Client: The target is bacterial glucose 1-dehydrogenase: MRLQGKVAIVTGGSSGIGRASAERFAREGARVVVADFDRERGQQVADAIRQSGGTAIFVPVDVSDSTQVAQLVEMTLETYGGIDILVNNAGVLLFGNALDTSEQDWNRVIAINLTGTFLVSKAVLPHMIARGGGSIINVSSSTGAHDAGPNTVAYVTSKGGVTLLTRAMAIDHARHNVRVNAVAPGPTDTPMLRDALSAEQLAAFAATFPMGRLGRPEELANAILFLASDEASFVTGAILAVDGGQTAQV

The starting minibinder is: SSELLKIALKLLQRALKKAENGDDYDDDEAEQAMYLIRYFPQDDEVQKTLKEISDKRIIIRIS

Consultant: All structures and outcomes here are computed predictions, untested by experiment.

Client: Suppose the binder carries Leu4Trp + Leu50Ser. Does it become a poorer binder?

Consultant: Yes, a far poorer one is predicted. Binder Leu4 rests against target Ala204 and Thr208, and Leu50 against target Phe95 and Asn151. The variant cannot be placed reliably, so its contacts cannot tell us which replacement is responsible.

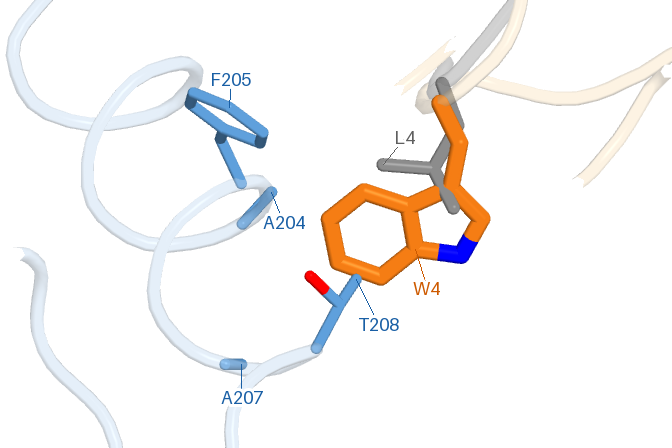
Leu4Trp, with the old side chain gray, the new one orange, and target residues including Ala204 and Thr208 blue. The close-ups each come from a single predicted structure, whose polar contacts are dashed; only those that persist from model to model count as bonds in the text.

Client: Could Arg14Asp + Met34Ile cost the binder some grip?

Consultant: No, the modelled grip stays about the same. Binder residue 14 nearly loses target Ala196, while residue 34 trades target Thr152 and Tyr155 for Leu93, Phe95 and Thr143, perhaps compensating. The starting sequence remains the working design.

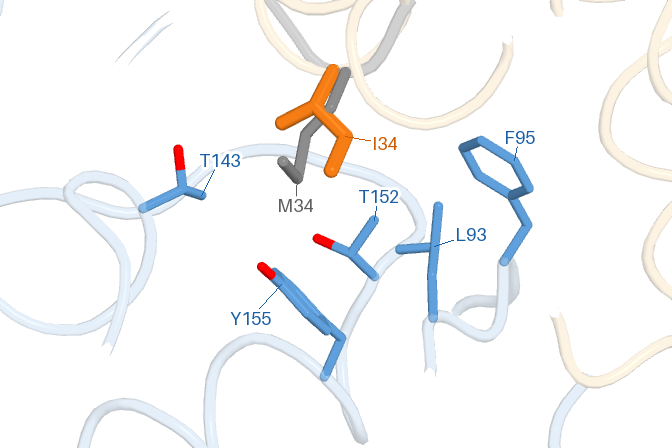
Met34Ile beside target Leu93, Phe95 and Tyr155.

Client: Does Arg14Leu + Tyr35Ile weaken binding?

Consultant: Yes, it is predicted to. Binder Leu14 still meets target Ala196. In the binder's second helix, however, Ile35 loses the tyrosine's hydrogen bond to target Ser142 and its contacts with Gly186 and Phe205, suggesting a poorer fit.

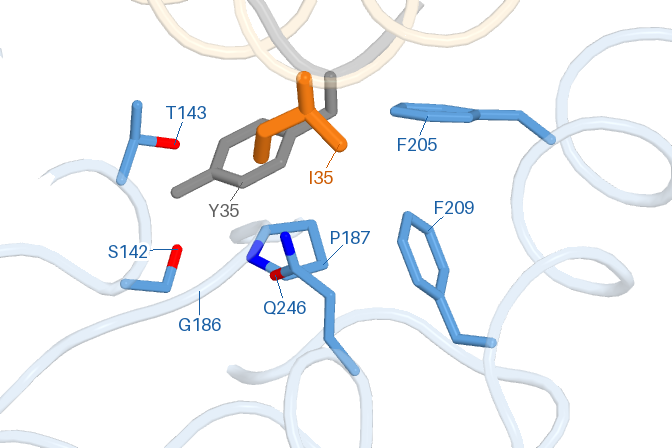
Tyr35Ile with target Ser142, Gly186, Pro187 and Phe205.

Client: Does Arg57Tyr + Ile62Tyr tend to improve or spoil binding?

Consultant: It tends to spoil predicted binding. In the binder's tail, Tyr57 gives up a salt bridge to target Asp105 and a hydrogen bond to Gln104. Binder Tyr62 adds hydrogen bonds to target Tyr155 and Lys159, but the lost charge or added bulk may outweigh them.

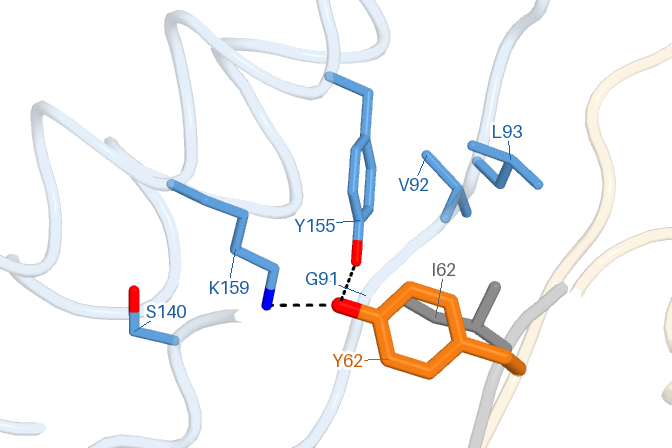
Ile62Tyr near target Gly91, Tyr155 and Lys159.

Client: Is the Ala30Ile + Ile37Trp variant a weaker or stronger partner?

Consultant: Weaker, by prediction. Binder Ile30 gains contact with target Phe95, while Trp37 keeps that contact but loses target Pro150. Binder Leu12 also leaves Phe95, so the larger side chains may crowd this ring.

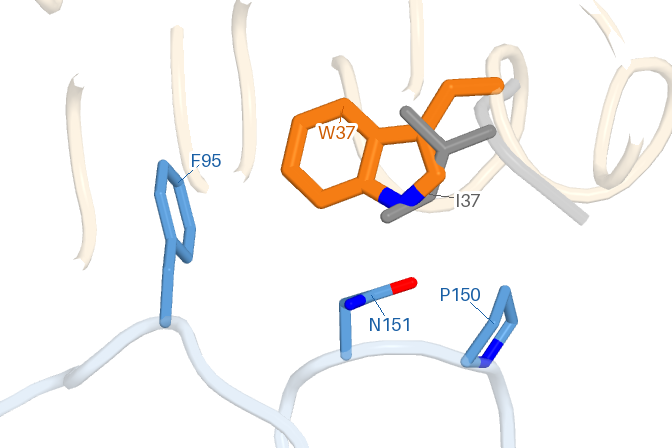
Ile37Trp alongside target Phe95, Pro150 and Asn151.

Client: Suppose Asp24Lys + Ile60Phe is present. Is the binder poorer?

Consultant: No, it is predicted to be better, and becomes the working design. Binder residue 24 has no lasting target contact in either form. Phe60 keeps the backbone hydrogen bond to target Leu93, loses the packing there, and still meets target Phe95. Pairing two aromatic rings may help, though the trial isolates neither replacement.

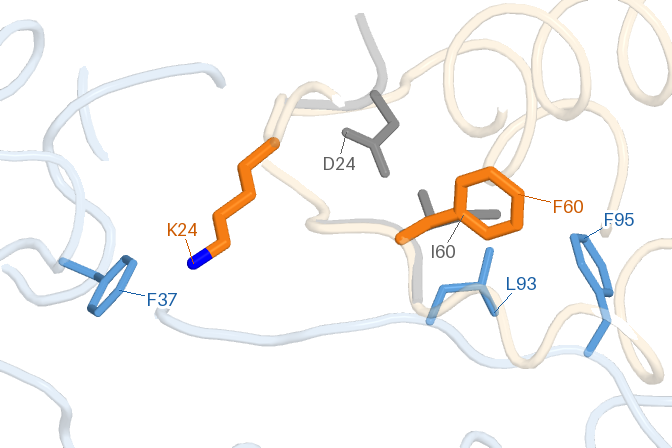
Asp24Lys + Ile60Phe with target Phe37, Leu93 and Phe95.

Client: Could Gln32Thr + Ile59Asn loosen the grip?

Consultant: Yes, the computed grip loosens. Binder Thr32 loses target Pro187 and a hydrogen bond to the Thr188 backbone. Binder Ile59 lies against target Val92 and Arg108, which Asn59 only grazes, so the tail probably misses its hydrophobic side chain.

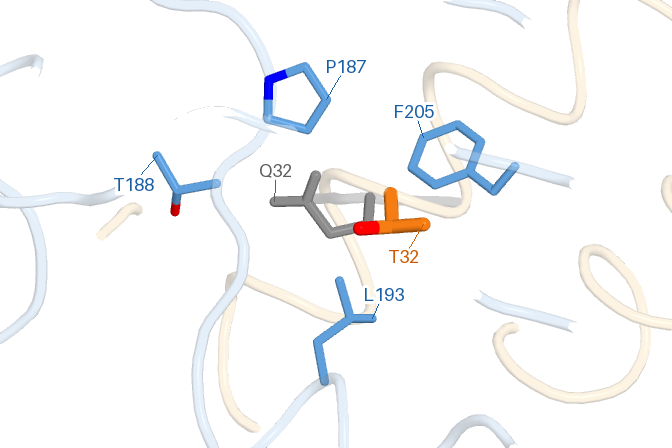
Gln32Thr among target Pro187, Thr188, Leu193 and Phe205.

Client: Does Tyr35Ser + Ile62Val weaken binding?

Consultant: No, predicted binding looks unaffected, and the working design stays. Binder Ser35 retains only target Pro187, losing Gly186 and a hydrogen bond to the Pro185 backbone. Val62 loses target Tyr155 but keeps Gly91, Val92 and Leu93. A new hydrogen bond from binder Glu3 to target Gln201 may offset the losses.

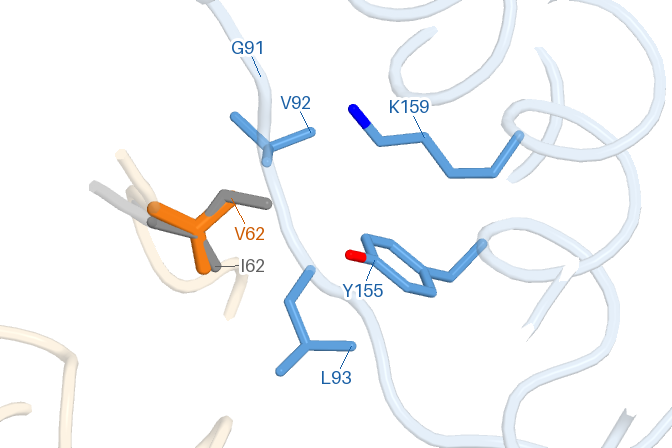
Ile62Val beside target Gly91, Val92, Leu93 and Tyr155.

Client: Would Met34His + Ile62Asn improve or spoil binding?

Consultant: It is expected to spoil it. Binder His34 gains target Phe95 and a hydrogen bond to Thr143, but loses Thr152. Asn62 keeps its backbone bond to target Gly91 while losing Leu93 and Tyr155. A polar amide may suit that greasy patch poorly.

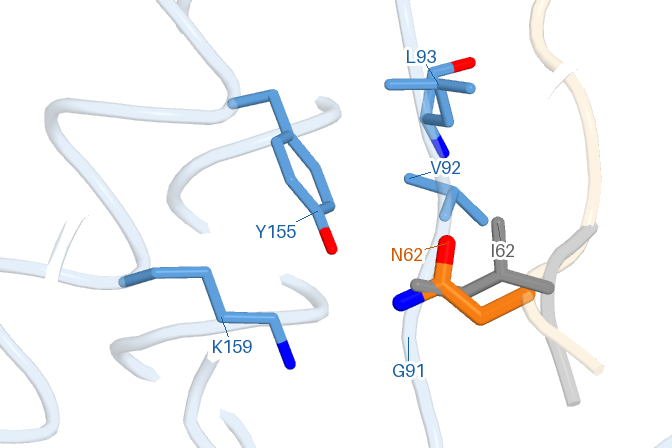
Ile62Asn near target Gly91, Leu93 and Tyr155.

Client: Does Glu29Gln + Glu31Gln make a weaker or stronger partner?

Consultant: Apparently neither, in the predictions, so it is not kept. Binder residue 29 retains target Met192 and loses Ala196, while residue 31 still only brushes the target. Neither glutamate forms a salt bridge across the interface, which may make their charges dispensable.

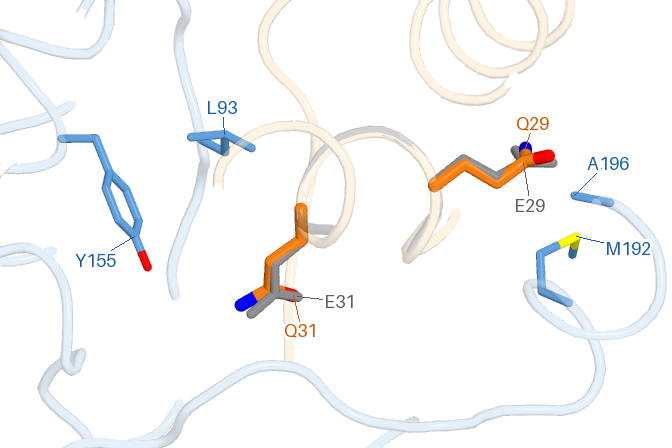
Glu29Gln + Glu31Gln with target Leu93, Tyr155, Met192 and Ala196.

Client: Suppose the design has Ala30Leu + Tyr35Val. Does it bind more poorly?

Consultant: Yes, far more poorly, as modelled. Binder Leu30 adds target Leu93 to its Phe95 contact, but Val35 loses target Gly186 and the Pro185 hydrogen bond. Serine loses those too without an overall penalty, so bulk at 30 or valine's branching, unfavorable in helices, may be responsible.

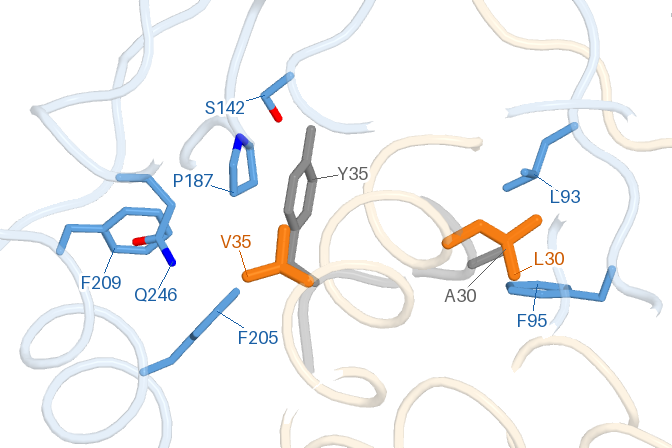
Ala30Leu + Tyr35Val with target Leu93, Phe95 and Pro187.

Client: Could Gln32Asn + Arg38Lys cost some grip?

Consultant: No, the predicted grip tightens, and both replacements enter the working design. Binder Asn32 keeps target Leu193 and Phe205 but loses Pro187 and the Thr188 hydrogen bond. Lys38 preserves the salt bridge to target Asp147 and the hydrogen bond to Thr143, and nestles against Thr143 instead of Pro150. The shorter cation may fit better there.

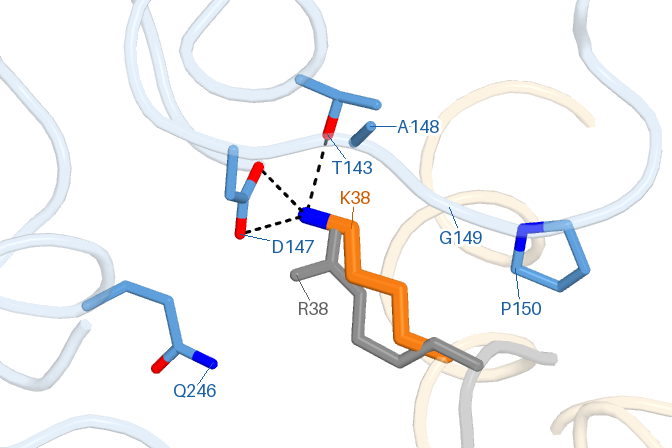
Arg38Lys beside target Thr143, Asp147 and Pro150.

Client: Does Ile7Ala + Tyr35Phe weaken binding?

Consultant: No, it strengthens computed binding, giving a new working design. In the binder's first helix, Ala7 still reaches target Leu197 and Gln201. Phe35 stays against target Gly186 and Pro187 without the Pro185 hydrogen bond. The hydroxyl seems dispensable, though these contacts do not explain the gain.

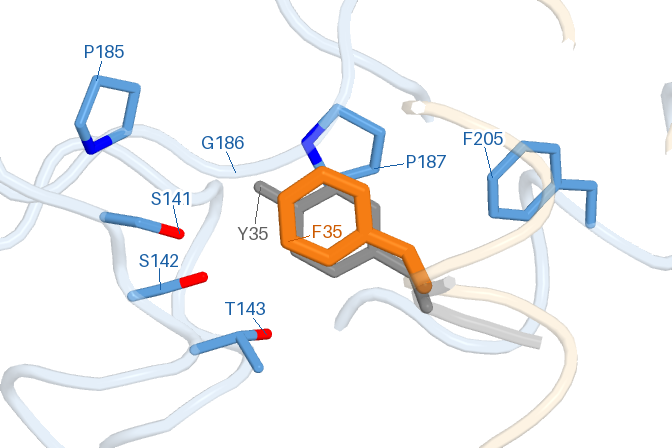
Tyr35Phe near target Pro185, Gly186 and Pro187.

Client: Is Lys38Arg + Leu50Met likely to improve or spoil binding?

Consultant: The predictions say spoil. Binder Arg38 keeps both polar links but shifts its packing from target Thr143 back to Pro150. Met50, in the third helix, meets target Phe95 and Asn151 as leucine does. This fits a preference for lysine at 38, although methionine's flexibility could also cost something.

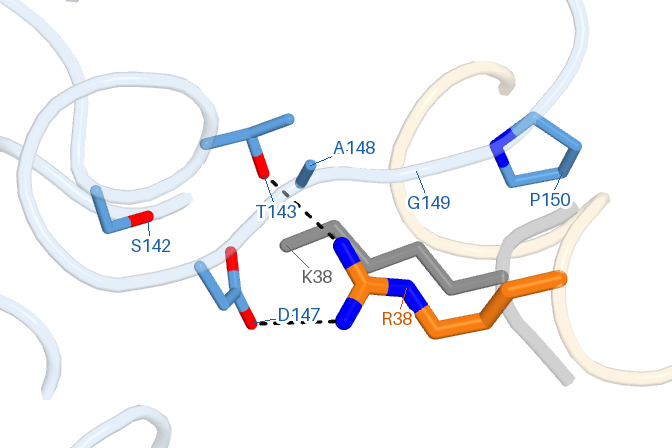
Lys38Arg alongside target Thr143, Asp147 and Pro150.

Client: Is the Phe35Ile + Lys51Arg variant a weaker or stronger partner?

Consultant: Weaker, as modelled. Binder Ile35 keeps target Pro187 and exchanges Gly186 for Phe205, while Arg51 loses the lysine's salt bridge to target Asp100. Losing either the flat ring or the ion pair could explain it.

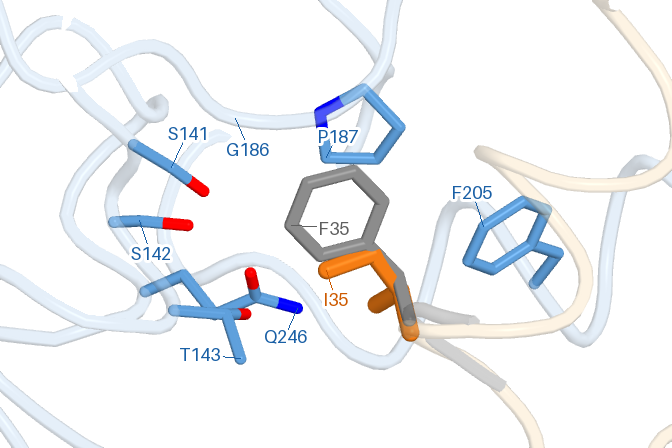
Phe35Ile among target Gly186, Pro187 and Phe205.

Client: Suppose Ile37Val + Leu50Ile is present. Does binding suffer?

Consultant: Yes, it is expected to. The binder's shorter Val37 scarcely reaches target Pro150, and Ile50 keeps target Asn151 but loses Phe95. Reach and shape seem to matter even among similar hydrophobic residues.

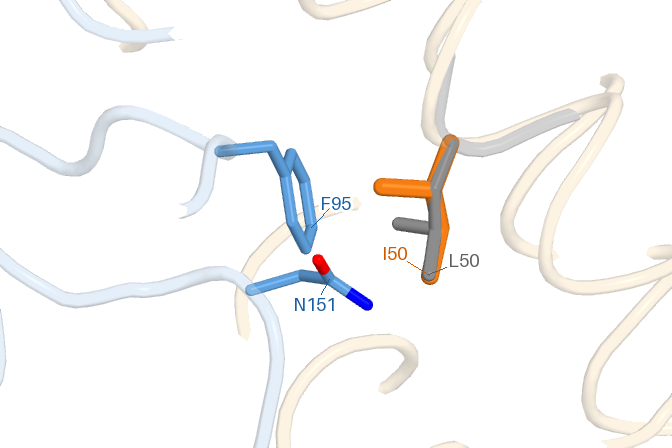
Leu50Ile beside target Phe95 and Asn151.

Client: Which design is best overall?

Consultant: The one carrying Ile7Ala + Asp24Lys + Gln32Asn + Tyr35Phe + Arg38Lys + Ile60Phe. It is predicted to be far better than the start, with a confidently modelled interface.

Its sequence is: SSELLKAALKLLQRALKKAENGDKYDDDEAENAMFLIKYFPQDDEVQKTLKEISDKRIIFRIS

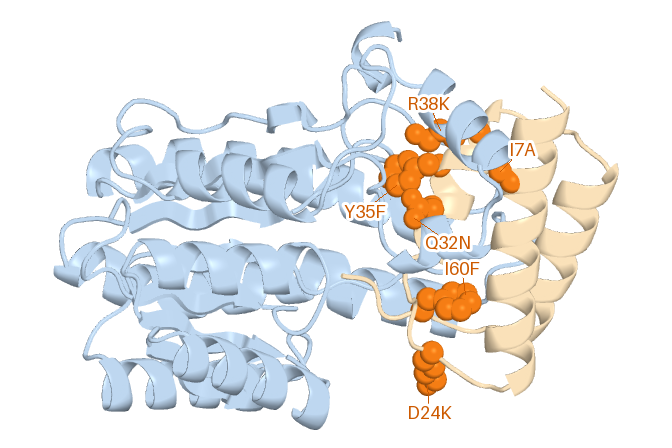
The whole final complex, with the target pale blue, the binder pale orange and the changed side chains as orange spheres.

Client: What does this target want from a binder?

Consultant: Replacements come in pairs, so individual preferences are inferences. In the binder's second helix, the predictions favor Phe35 against target Gly186 and Pro187, Ile37 reaching target Pro150, and a positive Lys38 beside target Asp147, accompanied by Asn32 on target Leu193 and Phe205. In the first helix, Leu4 and Leu11 supply hydrophobic contact, and alanine suffices at 7.

They also favor surrounding target Phe95 with the binder's nonpolar Ala30, Leu50, Ile53 and Phe60, and keeping binder Lys51 and Arg57 paired with target Asp100 and Asp105. The tail does best with aliphatic side chains at 59 and 62, alongside its backbone hydrogen bonds to target Gly91 and Leu93.

The predictions argue against bulk at binder position 30, isoleucine or valine at 35, asparagine at 59 or 62, and replacing Ile37 or Leu50. Extra hydrogen bonds alone do not ensure better predicted binding.